The target is the protein with UniProt accession P40099: MATKQLLRRQIKRVINALDYDIIAAESHTISQAVRSLIASANSRRVACYMSMDKGEVTTGEIIKNLFQDGQEVFLPRCTHTSESKHFKLREDHHPHLIFHRMSSLKMVRDLKPQGPYQLKEPEPHIEESDILDVVLVPGVAFDIKTGARMGHGAGYYDDFFQRYKILHEGQKPLLVGLCLMEQVASPIPLEKHDYSMDCIVCGDGSIHWFQ

We start from this antibody Fv, its heavy (H:) and light (L:) chains each numbered sequentially: VH: EVQLVESGGGLVKPGGSLRLSCAASGFTFSEAWMSWVRQAPGKGLEWVGRIKSDWDGGTTDYAAPVKGRFTISRDDSKNTLYLQMNSLKTEDTAVYYCTREGSTEERFDSGYYYFDYWGQGTLVTVSS VL: DIVMTQSPDSLAVSLGERATINCKSSQSVLWSSNRKNYLAWYQQKPGQPPKLLMYWASTRESGVPDRFSGSGSGAEFTLTISSLQAEDVAIYYCQQYYSTPTFGGGTKVEIK

Structure prediction before any mutation:
């Protein structure tokens, strides 16, 4: 636990010091690799995140490519167990992630920053996801040898994956971690509720599969 | 114990400049988001600006009346917060407090918070 | 900017009696996604800096006596001192942190 927080701080410090041009170049390379991966997997229903800060892979090009290639695109909304119609996994865990279908690139571009953190999120009334083929997963750090992911600590994604598995008879979507080269770390300590990636796409265009 | 000690206040003429310092101890300064809050004599509280930790991008935000005139910086090796005040006006006369933003939960890069520790303040008087 | 309005401007209360301070924001400071109200209360005694009393509208800061309680949600909030004591003579400020921080004008509490 203390080791995980120390690693998180170390990686964030490196990434926050990165020149935007480096992040942009790696994000472009990742977008091309993701596009090929989605095409080869014959995936149709893809969940992606809206990149908000400079400390992560940017997703603008990925989302644009998804629409251009005819995929159904789903974006996340952070919510709370008391505001969600979905069942609660644990009494003491309230972060809930819900994916909503975006009908067009224009709809995505028209999202306004809202709330105290100026997040661009779908409106709650928009159609929620059911079956997903691929989820593009953010993180602070990724272990390209094991598939381990270290998130920001709130457990939004891990909670969603467990709820998804329960709802879909143990099935899960393909979990694809998006990783700047500077986010590669080993070993990453795992906790009880942490999900590992099925593959990790890195800033050099490499794809690392786990199974 | 958390301590915040401001210094550098004094009398300055309109149009002048002054630099305030805040020495911090009793917590991990490099991880903290820090703010300046001011209070004109006999008046209420007014947020001046803040600086995020280097871990969260080190960016600054300013209240409209001071934007372009005031600059907040930090030196994590010295556990010190600074406020550089330029083009001072009589309405800048106030006690300036060094404050720490509190957060016990998830922190977003764009968020604002409450102020859990306050220094004793340093008086800046802008008068001809 | 979110404007914070406090009432009353001053309040005189007998020792041991209840003091009630109101704070109203020009827009909601509740974020439904985490169900938190981005509101804090501060106490400022004469000649002293402000001291944090409450955050998230109703969470008491460590060391604050339980006679202080916060309530309300959205755009209307209340700080209550259930049994006023002599050391509670101060000016009380509310503050929102839903956006660029702003403070109420203050409420001075005195002994009647």
């Amino acid at each position: 636990m203390a080791t995980k927080q120390l690693l998180r701080r170390q990686i964030k410090r490196v990434i926050n010091a990165l020149d935007y041009d480096i992040i942009a170049a790696e994000s472009h390379t990742i977008s091309q690799a993701v596009r090929s991966l989605i095409a080869s997997a014959n995936s149709r229903r893809v969940a992606c995140y809206m990149s908000m800060d400079k400390g992560e892979v940017t997703t603008g090009e990925i989302i644009k490519n998804l629409f251009q290639d005819g995929q159904e695109v789903f974006l996340p909304r952070c919510t709370h167990t008391s505001e969600s119609k979905h069942f609660k996994l644990r009494e003491d865990h309230h972060p809930h992630l819900i994916f909503h279908r975006m009908s067009s690139l224009k709809m995505v571009r028209d999202l306004k920053p809202q709330g105290p953190y100026q997040l661009k999120e779908p409106e709650p009334h928009i159609e929620e996801s059911d079956i997903l083929d691929v989820v593009l997963v953010p993180g602070v750090a990724f272990d390209i040898k094991t598939g381990a992911r270290m998130g920001h600590g709130a457990g939004y994604y891990d909670d969603f994956f467990q709820r998804y598995k329960i709802l879909h008879e143990g099935q899960k979507p393909l979990l694809v971690g998006l990783c700047l080269m500077e986010q590669v770390a080993s070993p990453i300590p795992l906790e009880k509720h942490d999900y590992s990636m099925d593959c990790i796409v890195c800033g050099d265009g490499s794809i690392h599969w786990f199974q | 114990e958390v301590q915040l000690v401001e210094s550098g206040g004094g009398l300055v003429k309109p149009g002048g400049s002054l630099r305030l310092s805040c020495a911090a101890s009793g917590f991990t300064f490099s991880e903290a988001w820090m703010s300046w809050v001011r209070q004109a004599p006999g008046k209420g509280l007014e947020w001046v600006g803040r600086i995020k930790s280097d871990w969260d991008g080190g960016t600054t935000d300013y209240a409209a009346p001071v934007k372009g005139r005031f600059t907040i910086s930090r030196d994590d090796s010295k556990n010190t917060l600074y406020l550089q005040m330029n083009s001072l006006k009589t309405e800048d006369t106030a006690v300036y407090y060094c404050t720490r933003e509190g957060s016990t939960e998830e922190r977003f890069d764009s968020g604002y918070y409450y102020f859990d520790y306050w220094g004793q303040g340093t008086l800046v008087t802008v008068s001809s | 900017d979110i404007v914070m309005t406090q009432s009353p401007d001053s309040l005189a209360v007998s020792l041991g009696e209840r003091a009630t301070i109101n704070c109203k924001s020009s827009q909601s400071v509740l974020w439904s996604s985490n169900r938190k109200n981005y509101l804090a209360w501060y106490q400022q005694k004469p000649g002293q800096p402000p001291k944090l009393l409450m955050y998230w509208a109703s969470t008491r800061e460590s060391g604050v006596p339980d006679r202080f309680s916060g309530s309300g949600s959205g755009a209307e909030f209340t700080l209550t001192i259930s049994s006023l004591q002599a050391e509670d003579v101060a000016i009380y400020y509310c503050q929102q942190y839903y956006s660029t921080p702003t403070f109420g004008g203050g409420t001075k509490v005195e002994i009647k």

All structures and binding effects here come from computation, and none has been measured.

The first variant puts histidine in place of L:Trp31 and leucine in place of L:Arg35, both in CDR-L1. The tryptophan rests against target Pro116, Tyr117 and Leu119 (unprefixed residues are always the target's). The arginine contacts His80, hydrogen-bonds to Ser82 and forms a salt bridge with Glu83. Computed binding goes down sharply. No reliable pose emerges, and we cannot separate the two effects. We keep the starting design.

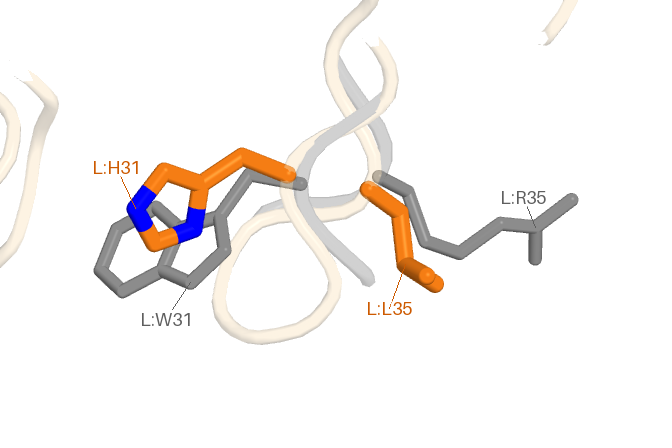
Histidine at L:31 and leucine at L:35, with the old binder overlaid on the new pose; old side chains are gray, new ones orange and target residues, where drawn, blue. In every panel, a dashed line is a polar contact in that particular model; only those that persist from model to model count as bonds in the text.

In CDR-H3, we try lysine in place of H:Asp109, which has no steady target contact, and phenylalanine in place of H:Tyr113, which grazes Tyr117. The pair is predicted to weaken binding. The resulting complex is too uncertain to tell us why.

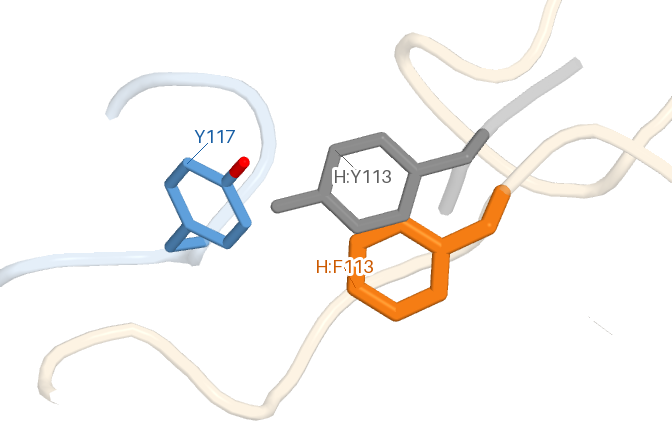
Phenylalanine in place of H:Tyr113, with target Tyr117.

Next comes asparagine in place of L:Trp31, with methionine in place of L:Tyr98 in CDR-L3. Between them, the old rings cover Gly115, Pro116, Tyr117 and Leu119. This is expected to be a much weaker binder. It cannot be placed with confidence, perhaps because that target loop needs broad aromatic surfaces.

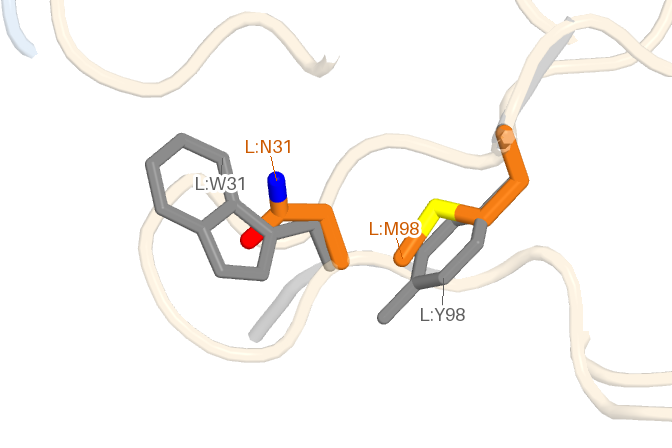
Asparagine at L:31 and methionine at L:98, with the old binder superimposed on the new pose.

Now take tyrosine in place of L:Trp31, against the same loop, and phenylalanine in place of H:Arg107, a CDR-H3 residue without a steady partner. Computed binding goes up slightly, making this the best design so far. The tyrosine covers Gly115, Pro116 and Tyr117, while the phenylalanine brushes Tyr117, His152 and Tyr156. L:Arg35 loses its bond to Ser82. Either new ring could account for the gain.

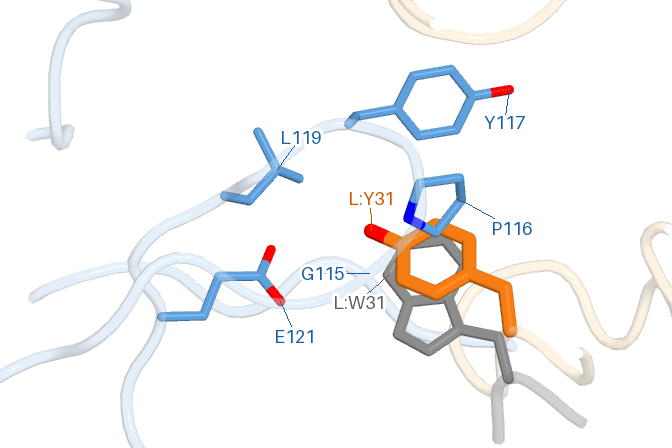
Tyrosine in place of L:Trp31, with target Gly115, Pro116, Tyr117, Leu119 and Glu121.

On that background, we put lysine in place of L:Asn34, which only skims His80. The mutation is predicted to impair binding severely, so asparagine stays. There is no dependable pose, and so faint a contact does not explain the loss.

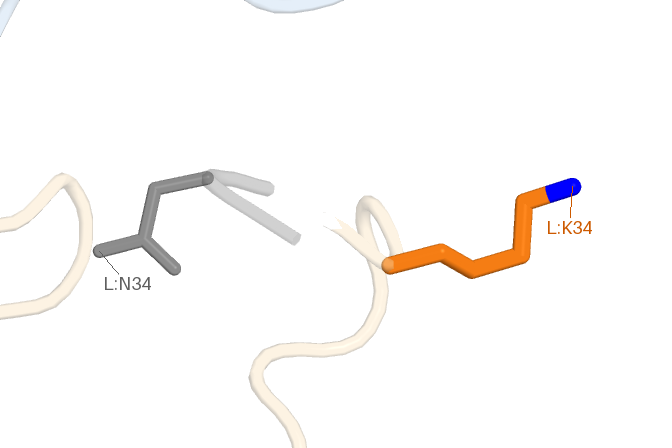
Lysine in place of L:Asn34, with the old binder overlaid on the new pose.

What about histidine in place of H:Glu105, which hydrogen-bonds to Gln5 from CDR-H3? Computed binding is essentially unchanged, and we keep glutamate. The histidine finds no steady partner, suggesting that the bond is dispensable.

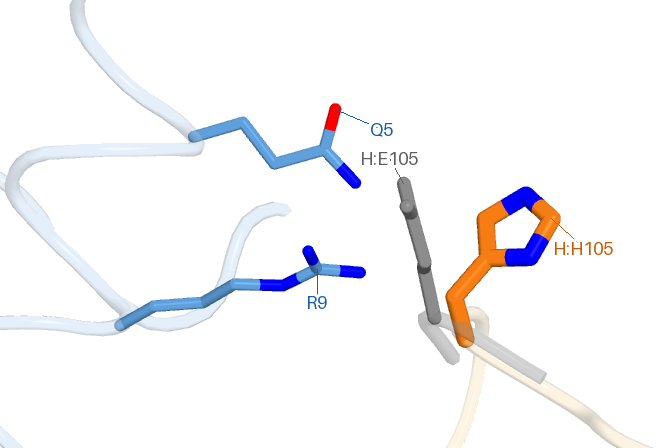
Histidine in place of H:Glu105, with target Gln5 and Arg9.

Then we have serine in place of L:Arg35, which lies against His80 and pairs with Glu83. Predicted binding holds level, and arginine remains. Serine keeps the His80 contact and hydrogen-bonds to Ser82, so the salt bridge seems replaceable.

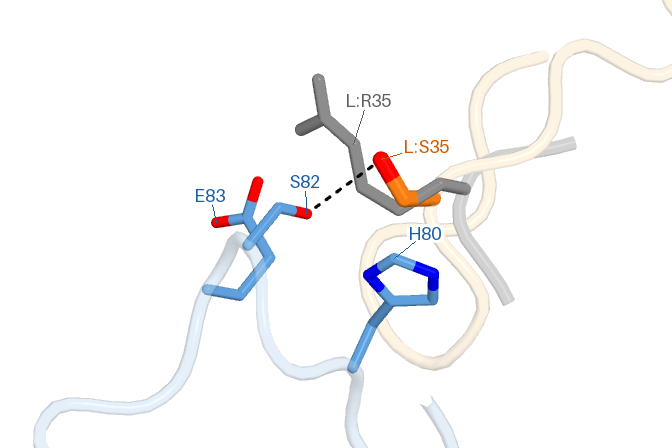
Serine in place of L:Arg35, with target His80, Ser82 and Glu83.

In CDR-H1, we try asparagine in place of H:Glu31, which forms a salt bridge with Arg9 on a target helix. This variant is expected to be a weaker binder. The neutral amide hardly reaches Arg9, and the missing charge pair is the likely cost.

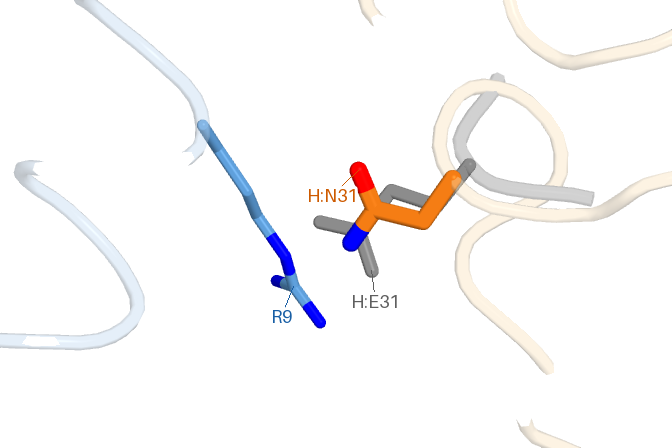
Asparagine in place of H:Glu31, with target Arg9.

Facing the same Arg9, consider aspartate in place of H:Glu31. It is predicted to strengthen binding slightly, and we carry it forward. The shorter acid keeps the salt bridge, and H:Phe107 settles against His152. Since the similarly sized asparagine fares worse, charge probably matters more here than reach.

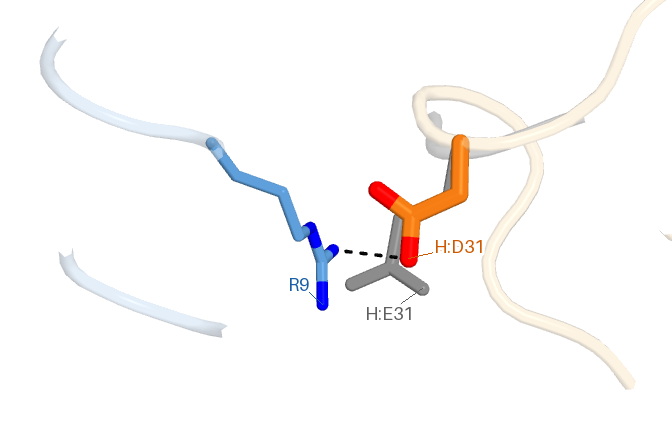
Aspartate in place of H:Glu31, with target Arg9.

The next variant has aspartate in place of H:Trp55, threonine in place of H:Phe107 and serine in place of L:Asn34. The tryptophan, in CDR-H2, lies along Arg9, Gln10 and Arg13, with a backbone hydrogen bond to Asn16. The phenylalanine meets His152, Ala154 and Tyr156, and the asparagine grazes His80 and Tyr117. Computed binding goes down steeply, with no trustworthy pose. Removing two aromatic surfaces is a plausible cause, though L:34 may contribute.

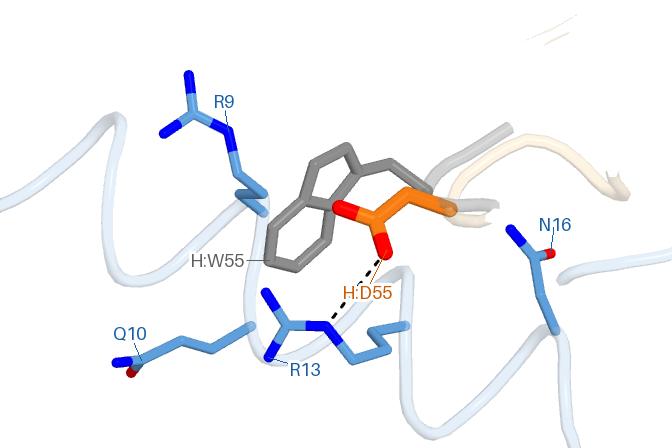
Aspartate in place of H:Trp55, with target Arg9, Gln10, Arg13 and Asn16.

Along that helix, we put tyrosine in place of H:Asp31, the charge partner of Arg9, and phenylalanine in place of H:Trp55. Together they are predicted to impair binding. Both rings touch Arg9, but its salt bridge and the Gln10 contact disappear, as does the pairing of H:Asp54 with Arg13. New salt bridges to Arg8 and Lys12 apparently do not compensate.

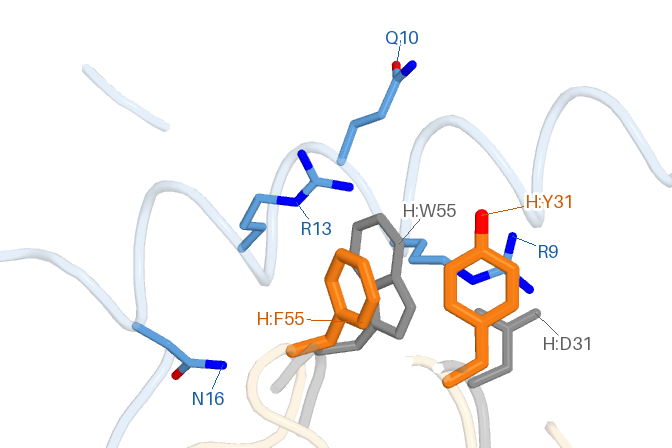
Tyrosine at H:31 and phenylalanine at H:55, with target Arg9, Gln10, Arg13 and Asn16.

Now we combine tyrosine in place of H:Trp55, on the helix, tryptophan in place of H:Phe108, which contacts Met52, Tyr117 and Leu119, and asparagine in place of L:Arg35, beside His80 and Glu83. This is expected to be a stronger binder and becomes the best design so far. The tyrosine lies against Arg9 and Arg13 and adds a hydrogen bond to Arg9, while H:Asp56 pairs with Lys12. The tryptophan keeps all three partners, and the asparagine keeps His80. The added polar bonds or the larger ring at H:108 may help, but no mutation is isolated.

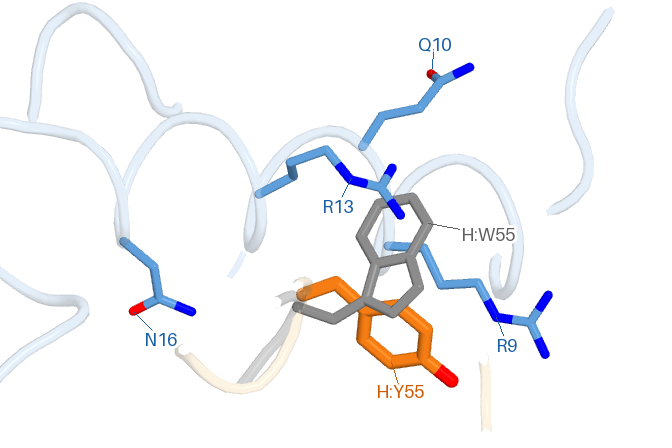
Tyrosine in place of H:Trp55, with target Arg9, Gln10, Arg13 and Asn16.

From there, we try glutamate in place of H:Asp31, asparagine in place of H:Gly57 and isoleucine in place of L:Asn34. The aspartate pairs with Arg9, the glycine skims Asn16 and Lys54, and L:Asn34 brushes His80 and Tyr117. The combination is predicted to weaken binding greatly. Glutamate retains the salt bridge, the new asparagine engages Asn16 and Ala17, and isoleucine grazes His80 and Tyr156. However, H:Ser110 and L:Ser33 lose hydrogen bonds to the backbones of Tyr117 and Cys78, and H:Asp56 loses Lys12, which may explain the drop.

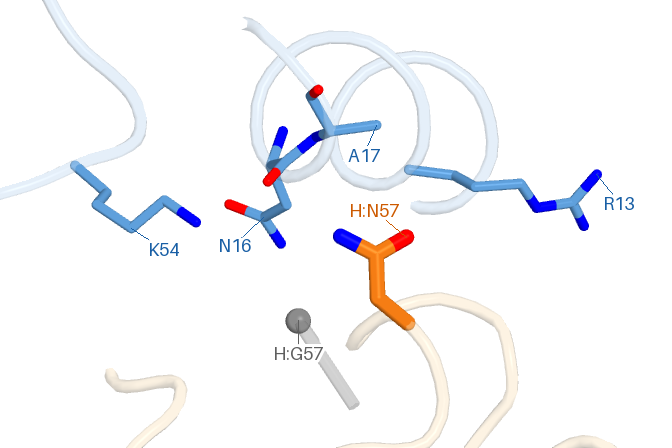
Asparagine in place of H:Gly57, with target Arg13, Asn16, Ala17 and Lys54.

Another variant has tyrosine in place of H:Trp108, over Met52, Tyr117 and Leu119, and histidine in place of L:Ser33, which bonds to the backbones of Cys78 and His80. Computed binding goes down. Both positions keep their partners, and histidine adds contacts with Arg77, Thr79 and Glu121, so the contacts leave this result unexplained.

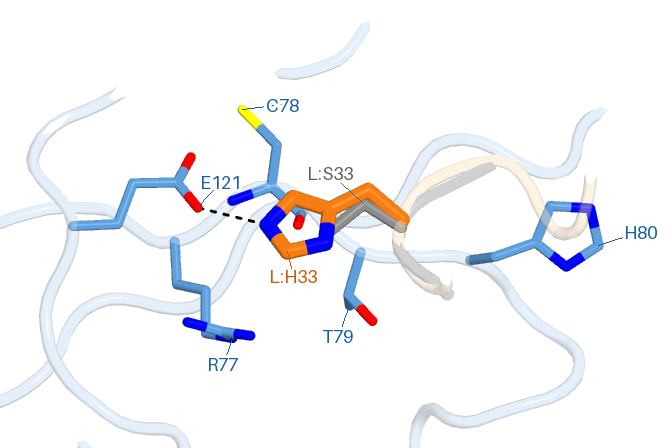
Histidine in place of L:Ser33, with target Arg77, Cys78, Thr79, His80 and Glu121.

The best design overall carries H:Asp31, H:Tyr55, H:Phe107, H:Trp108, L:Tyr31 and L:Asn35. It is expected to be a far stronger binder than the start, and its interface is modelled with moderate confidence.

Here is its sequence: VH: EVQLVESGGGLVKPGGSLRLSCAASGFTFSDAWMSWVRQAPGKGLEWVGRIKSDYDGGTTDYAAPVKGRFTISRDDSKNTLYLQMNSLKTEDTAVYYCTREGSTEEFWDSGYYYFDYWGQGTLVTVSS VL: DIVMTQSPDSLAVSLGERATINCKSSQSVLYSSNNKNYLAWYQQKPGQPPKLLMYWASTRESGVPDRFSGSGSGAEFTLTISSLQAEDVAIYYCQQYYSTPTFGGGTKVEIK

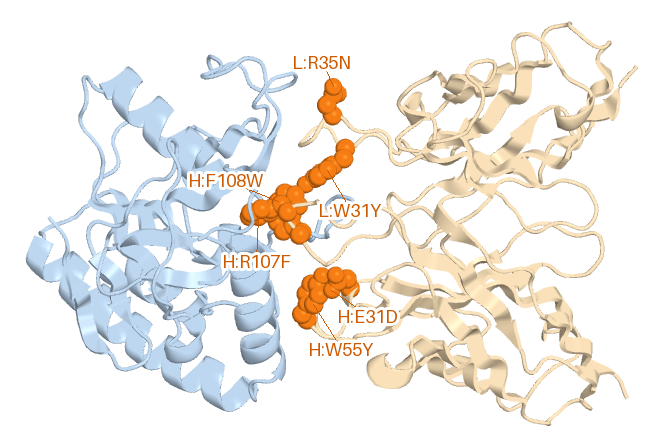
The final complex, target pale blue and binder pale orange, with side chains that differ from the start as orange spheres.

So what does this target want? Along its positively charged helix, the predictions favor acids at H:31, H:54 and H:56, facing Arg9, Arg13 and Lys12, and an aromatic at H:55, tyrosine in the best combination. Around the loop from Gly115 to Leu119, they favor rings at L:31, L:38, L:98 and H:108, with another at H:107 against His152 and Tyr156. They also favor keeping the small serines at L:33 and H:110, which bond to the target's backbone.

H:105 and L:35 appear more forgiving. The predictions argue against neutralizing H:31, trading the rings for small polar side chains, or replacing L:Asn34, although only lysine is tested alone there. And extra contacts, by themselves, do not guarantee stronger computed binding.